# Fitting an antibody Fv to a CopG family regulator

An arginine on a target loop stood out at this site: the starting antibody met it with a salt bridge, a backbone hydrogen bond, and aromatic and aliphatic packing. The target was a CopG family transcriptional regulator from a Betaproteobacteria bacterium, and much of the remaining site was helical and acidic. None of these antibodies was made or assayed; all structures and binding effects were computed.

Target sequence: MNIGYVALTIPDDVVTWINGHFREIDRATAIGLLEDAVDEWDKPVEARLLRCLVIGARGDIDRLSDLVEELRIDNEDVILSGEYESRGGDLVKVRDLNEPLGDS

Starting Fv: VH: EVQLVQSGPELKKPGASVKVSCKASGYTKYFIYMNWVRQAPGQGLEWMGWIHTRTGEPTYADDFKGRFVFSLDTSVSTAYLQISSLKAEDTAVYYCERYRSPDNWGQGTLVTVSS VL: DIQVTQSPSSLSASVGDRVTITCITSTDAGYGLNWYQQKPGKVPKLLISGADILEPGVPSRFSGSGSGTDFTLTISSLQPEDVATYYCLQRYSYTDTFGQGTKVEIK

This is the structural model for those sequences.
Amino acid sequence: MNIGYVALTIPDDVVTWINGHFREIDRATAIGLLEDAVDEWDKPVEARLLRCLVIGARGDIDRLSDLVEELRIDNEDVILSGEYESRGGDLVKVRDLNEPLGDS
Amino acid sequence: EVQLVQSGPELKKPGASVKVSCKASGYTKYFIYMNWVRQAPGQGLEWMGWIHTRTGEPTYADDFKGRFVFSLDTSVSTAYLQISSLKAEDTAVYYCERYRSPDNWGQGTLVTVSS
Amino acid sequence: DIQVTQSPSSLSASVGDRVTITCITSTDAGYGLNWYQQKPGKVPKLLISGADILEPGVPSRFSGSGSGTDFTLTISSLQPEDVATYYCLQRYSYTDTFGQGTKVEIK
């Protein structure tokens, strides 16, 4: 039984983030990219990773598409893109995306 | 790796039409927009618009509404730019481009319009 | 369409100089501004995306800053290979807009 895919919707905080940070013309496409990622994995995609995708994309739909494609290979760069920022050549953790986006 | 290969240079007379192709090798469904960019000789870059690769819906910059038409043939992974009623001022290099990291530009297609 | 004003239109600097190029958008562009380098006879190359994200393979002397309406590309120590025309591109609105370009030369 594939309860994960049927019961899992894109979390409300991620949807709210997309609506606040992506251009109106791109919002349906952004949702679709996340839904494709969830459907194409054989395992559940954690809310943390979905948050990393939308944070890392910085409102750019093409960047979101790149991050979703990267997630199919490895989640390390996706986590780095969402939780870390480069400061003077050093990666610094600036977010804990195990937490919902509206709280940070 | 995706590569964008454009059709060869065109020499046209005013009033004619031209169709530039941009074939994407290694097409993926994560390829959202194909952008078209013009560069007249000695001039800067001008964003002409894009076509949404999933819906086929074009968006044009204000200066390119009219004689410029974007289209797709997804069966051969190819985007097209058609310019009708060519004018001398349409002489330029036309690029297709998509955002990626790193970014991806076609090699450019020179269209020359002379009487 | 959003207007983008890039300045200066050209500049001449010595090797080792700090070079600053600015773009100002007519309305808020958030972080949606890219910087491109184009050398003569070549296709443009993306240097900076999202206002301040350095693209892979781009030397660390290049940096971007700003948000909203005011954006800056900085070359901390100009090198001979940096001779090029630089363009900003806003990607925040429903359409994109290039700045008019800045030609950088070595004096």
């Amino acid at each position: 039984m594939n309860i994960g895919y049927v019961a899992l919707t894109i979390p409300d905080d991620v949807v709210t983030w997309i609506n606040g940070h992506f251009r109106e013309i791109d919002r349906a496409t952004a949702i679709g990219l996340l839904e494709d990622a969830v459907d194409e994995w054989d395992k559940p995609v954690e809310a943390r990773l979905l948050r990393c995708l939308v944070i890392g994309a910085r409102g750019d739909i093409d960047r979101l598409s790149d991050l979703v494609e990267e997630l199919r290979i490895d989640n390390e760069d996706v986590i780095l893109s969402g939780e870390y920022e480069s400061r003077g050549g050093d990666l610094v953790k600036v977010r804990d995306l195990n937490e919902p986006l509206g709280d940070s | 790796e995706v590569q964008l290969v454009q059709s060869g240079p065109e020499l046209k007379k005013p009033g004619a039409s031209v169709k530039v192709s941009c074939k994407a090798s290694g097409y993926t469904k994560y390829f959202i927009y194909m952008n078209w960019v013009r560069q007249a000789p000695g001039q800067g870059l001008e964003w002409m618009g894009w076509i949404h690769t999933r819906t086929g819906e074009p968006t044009y910059a204000d200066d390119f509404k009219g004689r410029f038409v974007f289209s797709l043939d997804t069966s051969v992974s190819t985007a097209y730019l058609q310019i009708s009623s060519l004018k001398a001022e349409d002489t330029a290099v036309y690029y297709c481009e998509r955002y990626r990291s790193p970014d991806n530009w076609g090699q450019g297609t020179l269209v020359t319009v002379s009487s | 369409d959003i207007q983008v004003t890039q300045s200066p239109s050209s500049l001449s600097a010595s090797v080792g100089d700090r070079v600053t190029i600015t773009c100002i958008t007519s309305t808020d562009a958030g972080y949606g501004l890219n910087w491109y380098q184009q050398k003569p006879g070549k296709v443009p190359k993306l240097l900076i995306s999202g206002a301040d994200i350095l693209e892979p393979g781009v030397p660390s002397r290049f940096s971007g800053s700003g948000s909203g309406t005011d954006f800056t590309l900085t070359i901390s120590s100009l090198q001979p290979e940096d001779v090029a025309t630089y363009y900003c591109l806003q990607r925040y609105s429903y359409t994109d807009t290039f700045g008019q370009g800045t030609k950088v030369e070595i004096k």

Numbering runs sequentially along each chain. Antibody residues carry VH or VL, and all others belong to the target. Each candidate was compared with its parent, the best design up to that point.

## The acidic patches and their basic partners

The first candidate combined VH H52N with VL R91Y. The histidine had hydrogen-bonded to target T29, while the arginine had formed salt bridges with D60 and D62, close to the like-charged R23. The pair was predicted to bind worse and yielded no reliable pose. Losing the attraction to the aspartates may have outweighed any relief near R23, though either edit could have been responsible.

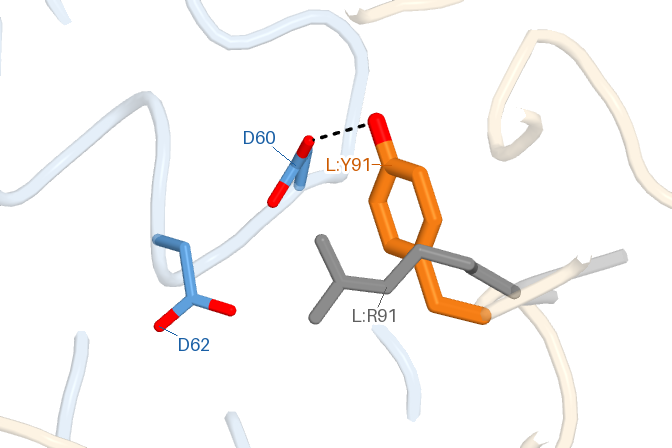
VL R91Y is shown near target D60 and D62, with the old side chain gray, the new one orange and target residues blue. In every panel, a dashed line is a polar contact in that particular model; the text counts only contacts that most of the models share.

Next, VH K29R changed the lysine paired with target E40, and VH R100N replaced the arginine paired with D66 and E69. The result was a predicted loss, with the binding geometry uncertain. The first edit preserved its charge, so suspicion fell more naturally on the short, neutral asparagine.

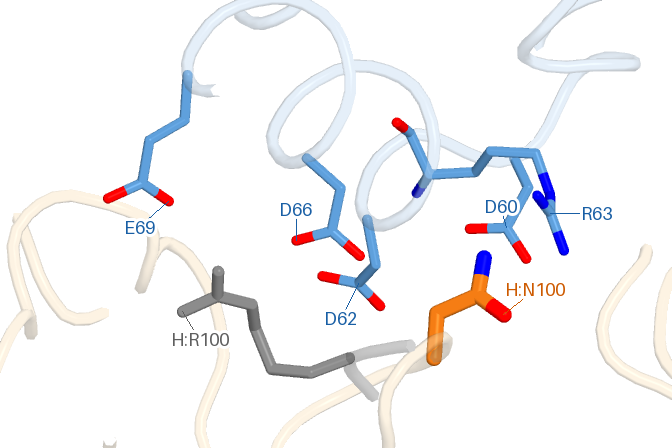
VH R100N is laid onto the parent's pose near target D62, D66 and E69.

VH R100K revisited that partner of target D66 and E69, alongside VL T95V at a position without a lasting target contact. This candidate was predicted to bind better and became the parent. The lysine kept a salt bridge to E69, and the valine made no steady contact. Lysine may have placed its charge more comfortably, but the contacts did not explain the gain.

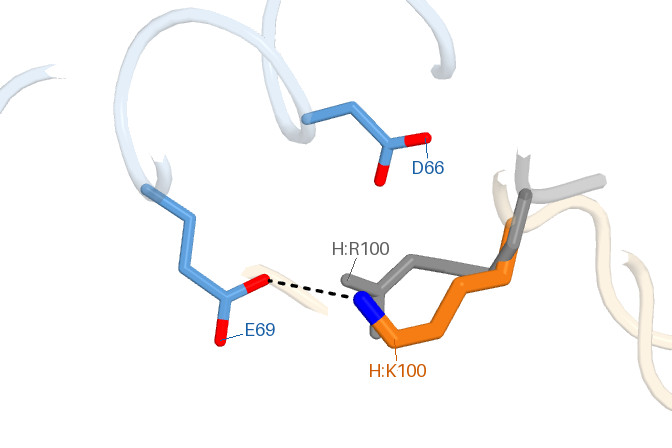
VH R100K is shown beside target D66 and E69.

VH K100F then replaced the new partner of target E69, while VL I53K changed an isoleucine resting against R63. A large predicted loss followed, and no dependable pose emerged. Both edits plausibly hurt the electrostatics, one removing a positive charge from an acidic patch and the other adding one beside an arginine.

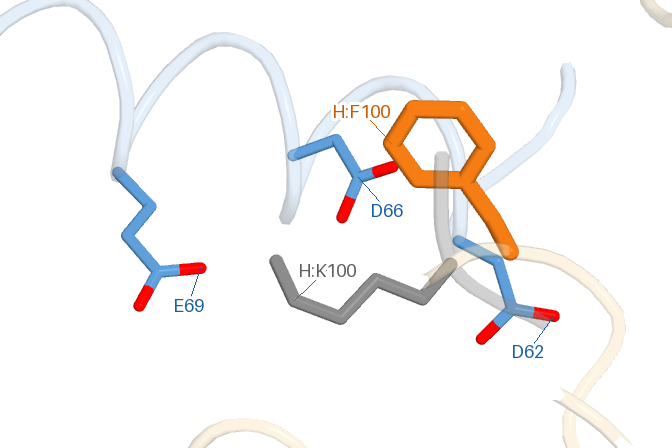
VH K100F is overlaid on the parent's pose with target D62, D66 and E69.

## The helical face under CDR-H1 and CDR-H2

VH K29F came with VH Y33Q. The lysine had paired with target E40, and the tyrosine had hydrogen-bonded to D26 while lying against I61. The candidate was predicted to bind far more weakly and could not be placed with confidence. Phenylalanine cannot form a salt bridge and glutamine lacks a broad ring for packing, so both may have contributed.

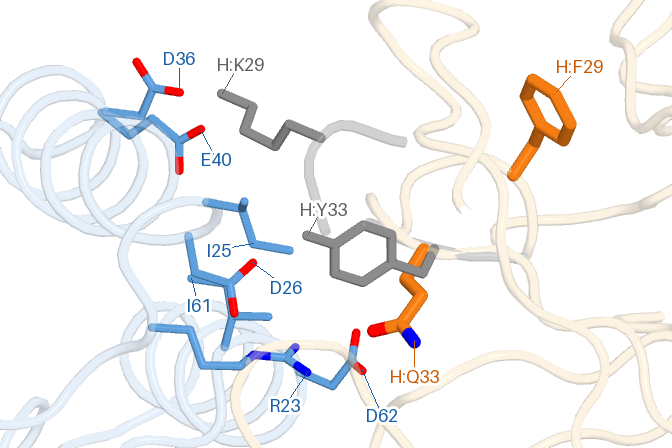
VH Y33Q and VH K29F are laid onto the parent's pose near target D26, E40 and I61.

Another candidate carried VH I32T, VH R54Y and VL S93T. In the parent, the isoleucine nestled against target T29, L33 and S65, the arginine grazed D36, and the serine had a backbone hydrogen bond with R23. The set was computed to be strongly unfavorable, and its contacts remained unresolved. A smaller, more polar residue against L33 was one possible cause.

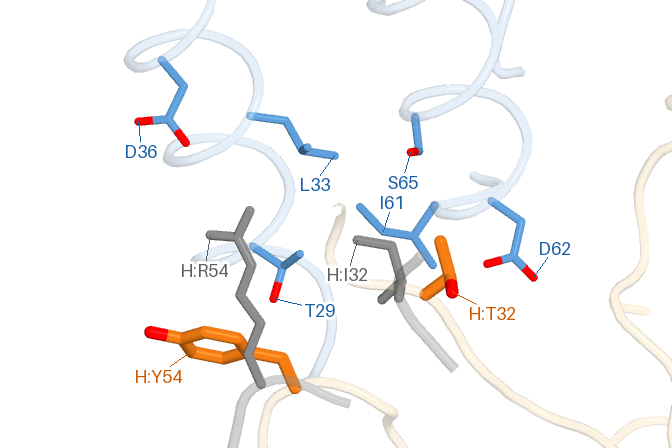
VH I32T and VH R54Y are shown with target T29, L33, D36 and S65.

## The CDR3 loops and the VL periphery

VH Y99S, VL R91T and VL V95P were tried together. The tyrosine had leaned on target D62 and D66, the arginine had bridged D60 and D62, and the valine had no regular partner. Binding was predicted to be worse, with no trustworthy pose to inspect. As in the first candidate, removing the charge of VL R91 was a reasonable suspect, although proline could also have distorted the loop.

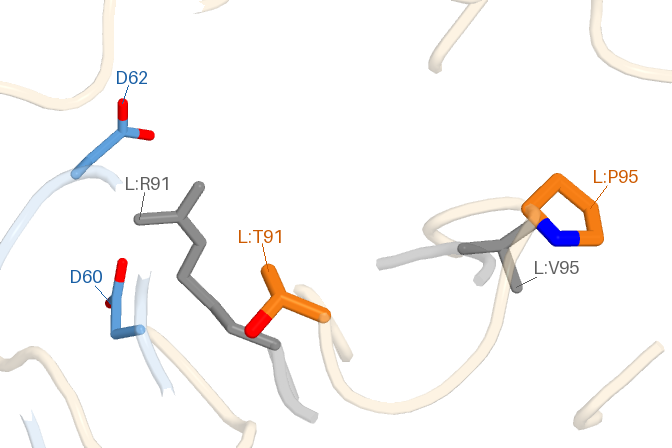
VL R91T and VL V95P are shown with target D60 and D62.

VH Y99S appeared again, now with VL Y94D and VL D96E. Besides the VH ring against target D62 and D66, this changed a VL tyrosine touching I25 and an aspartate that scarcely reached R23. The combination gave a predicted gain, and all three edits were carried forward. VH S99 still touched D62, VL D94 still touched I25, and VL E96 formed a salt bridge with R23. Glutamate's extra methylene probably helped it reach the arginine, though no candidate isolated that edit.

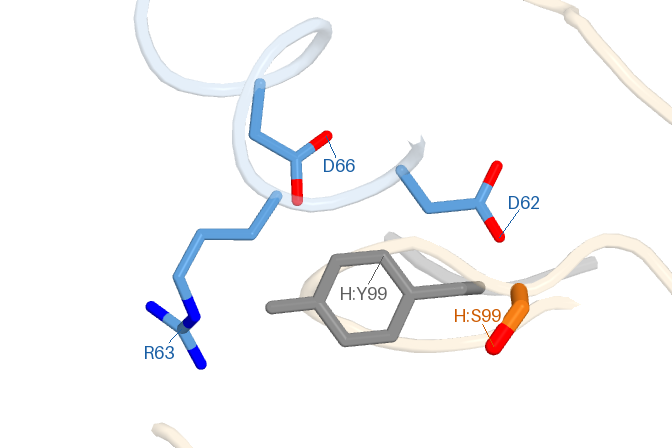
VH Y99S is shown near target D62, R63 and D66.

VL A29V and VL A51V enlarged two alanines, neither in steady contact with the target. This candidate was predicted to bind more tightly and took over as parent. The valines made no steady contact either, leaving the gain unexplained. They might have helped position CDR-L1 and CDR-L2, the loops around target R58.

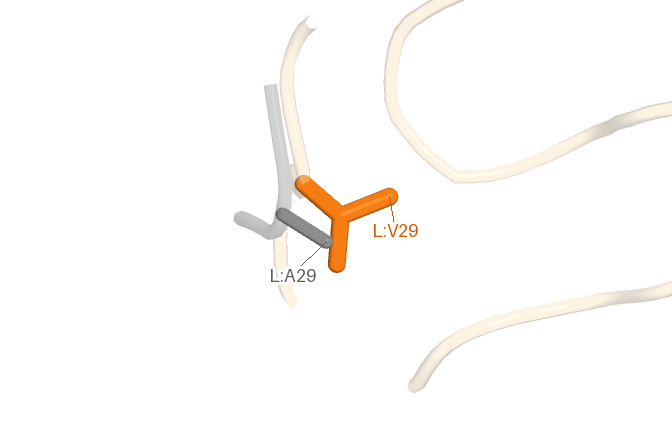
VL A29V is shown with no target residue near enough to draw.

## Around the target's loop arginines

VH S99T added a methyl group to the serine against target D62, and VL Y31N replaced the ring against R58. Together they were computed to be unfavorable. The threonine maintained contact with D62, but the asparagine only brushed R58. Aromatic rings pack well against arginine's flat guanidinium group, so losing that surface seemed the likelier cause.

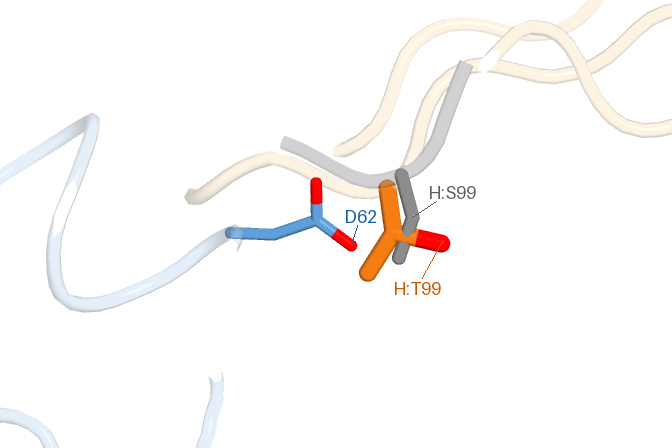
VH S99T is shown beside target D62.

The next set was VH Y33H, VH W50F and VL S93P. The tyrosine had engaged target D26 and I61, the tryptophan had covered I25, and the serine had a backbone hydrogen bond with R23. This candidate was predicted to bind more weakly.

Both new rings kept the old partners and added R23. VH H33 and VH I32 gained backbone hydrogen bonds with D62, and VH H52 reached I25. However, the proline hardly met R23, VH K29 lost its salt bridge to E40, and VH Y30 left V68. The interface apparently shifted, and the added contacts may have been worth less than those surrendered.

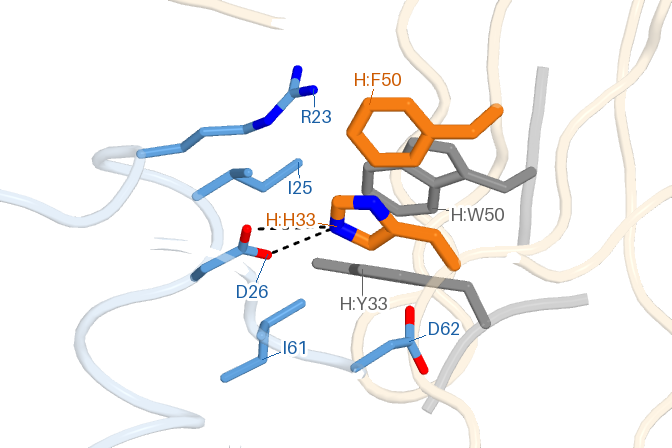
VH Y33H and VH W50F are shown with target R23, I25, D26, I61 and D62.

VH T59F, VL Y31S and VL D94I changed, respectively, a threonine at the fringe of target I25, the tyrosine against R58, and the aspartate against I25. The predicted loss was large, and the pose was too uncertain to read. Removing the ring from R58 may again have mattered, as might crowding I25 with larger hydrophobic groups.

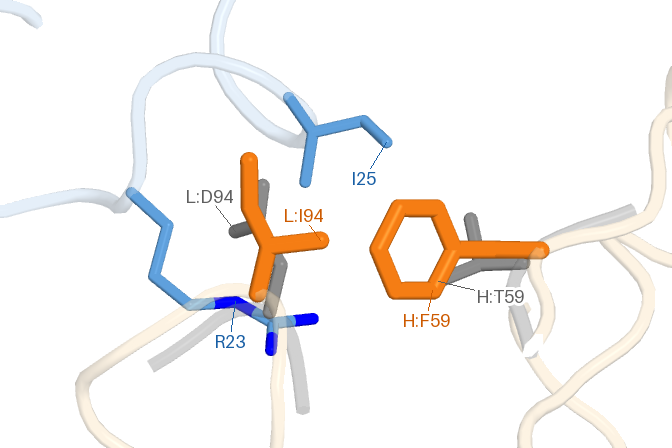
VL D94I and VH T59F are shown near target R23 and I25.

## Along the helix from target I61 to R72

VH Y30H was paired with VL S93R. The tyrosine had spread across target V68, E69 and R72, with a hydrogen bond to R72 and a backbone hydrogen bond to S65. The serine had its backbone bond with R23. The pair was predicted to bind far worse.

Both backbone bonds survived, and the histidine touched and hydrogen-bonded to E69. It no longer reached V68 or R72, however, and VH S99 lost contact with D62. The smaller ring probably covered too little of the helix, while another positive charge near R23 may have added to the cost.

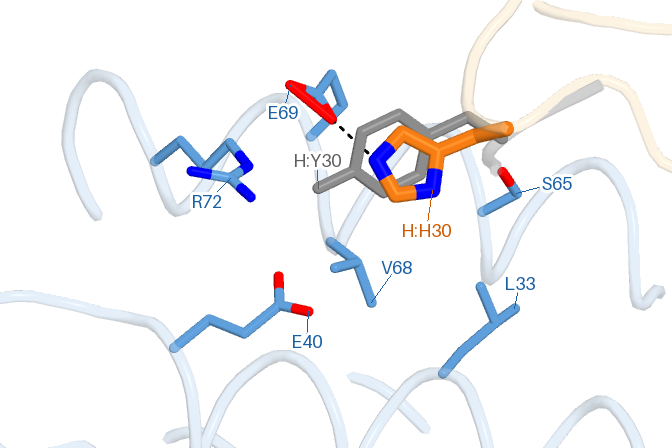
VH Y30H is shown with target S65, V68, E69 and R72.

VH S99Y and VH K100R restored two starting residues. In this parent, the serine touched target D62 and the lysine bridged both D66 and E69. The reversal was a predicted loss. The tyrosine still met D62, and VH K29 gained a salt bridge to D36, but the arginine only skimmed D66 and E69. Because arginine had bridged both in the starting design, its fit seemed to depend on the surrounding residues.

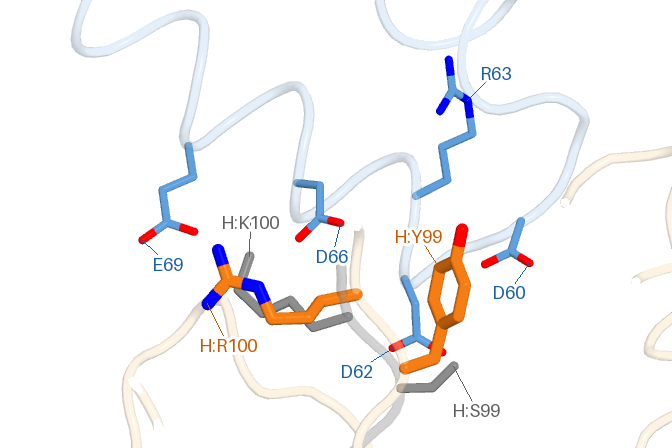
VH K100R and VH S99Y are shown near target D62, D66 and E69.

VH I32R, VL Y31I and VL I53L altered three packing residues. The VH isoleucine had sat among target T29, L33, I61 and S65, the VL tyrosine against R58, and the VL isoleucine against R58 and R63. These edits were computed to be highly unfavorable, and no credible pose was found. Forcing a long, charged side chain into a partly hydrophobic patch was a likely problem, possibly compounded by losing the ring at R58.

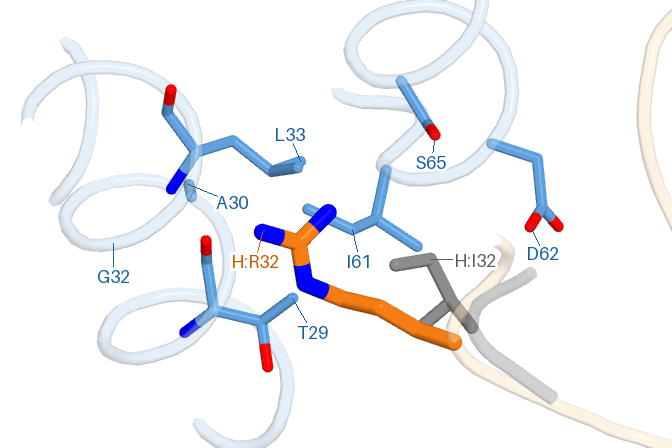
VH I32R is overlaid on the parent's pose among target T29, L33, I61 and S65.

VH Y33F removed the hydroxyl from the tyrosine that engaged target D26 and I61, while VH S101N replaced a serine with a backbone hydrogen bond to D66. The candidate was predicted to bind much more weakly. Phenylalanine stayed against I61 but lost the D26 bond, and asparagine made no steady contact, although VL R91 gained packing against D60. The missing hydrogen bonds offered a likely explanation, but their costs could not be separated.

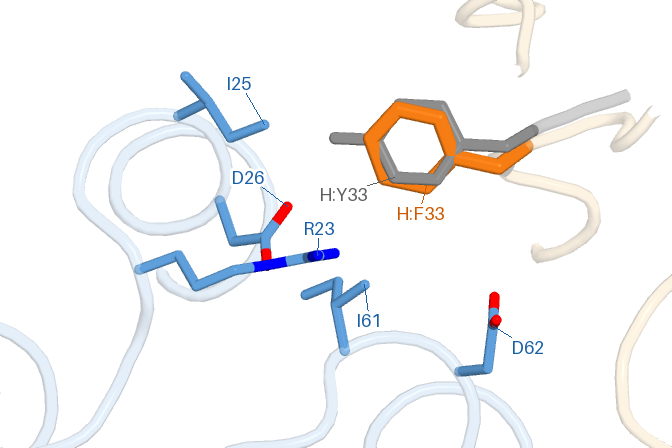
VH Y33F is shown with target D26 and I61.

## The whole interface

The best design was the parent established by VL A29V and VL A51V. It also carried VH Y99S, VH R100K, VL Y94D, VL T95V and VL D96E. It was predicted to bind far better than the start, with moderate confidence in the modelled interface.

Final Fv: VH: EVQLVQSGPELKKPGASVKVSCKASGYTKYFIYMNWVRQAPGQGLEWMGWIHTRTGEPTYADDFKGRFVFSLDTSVSTAYLQISSLKAEDTAVYYCERSKSPDNWGQGTLVTVSS VL: DIQVTQSPSSLSASVGDRVTITCITSTDVGYGLNWYQQKPGKVPKLLISGVDILEPGVPSRFSGSGSGTDFTLTISSLQPEDVATYYCLQRYSDVETFGQGTKVEIK

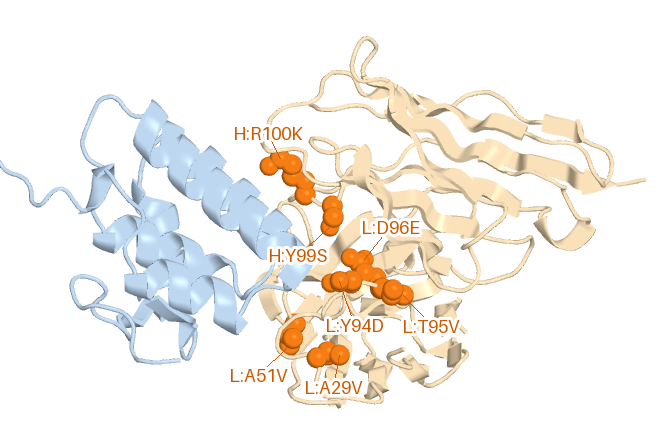
The final complex is shown with the target pale blue, the binder pale orange and side chains that differ from the start as orange spheres.

The predictions favored positive charges facing the target's acids: VH K29 at E40, VH R54 at D36, VH K100 at D66 and E69, and VL R91 at D60 and D62. The target's loop arginines called for the opposite charge, with VL E96 at R23 and VL D52 at R58, where VL Y31 and VL I53 added packing.

On the helices, the favored arrangement had VH Y30 spanning V68, E69 and R72, hydrophobic VH I32 against L33 and I61, and VH Y33 hydrogen-bonding to D26. Small serines at VH 99 and VH 101 flanked the CDR-H3 lysine.

Since every candidate combined edits, these preferences remained inferences. Within that limit, the predictions favored avoiding neutral replacements for the basic residues, new positive charges beside target arginines or in the hydrophobic patch, and the loss of tyrosine at VH 30, VH 33 or VL 31.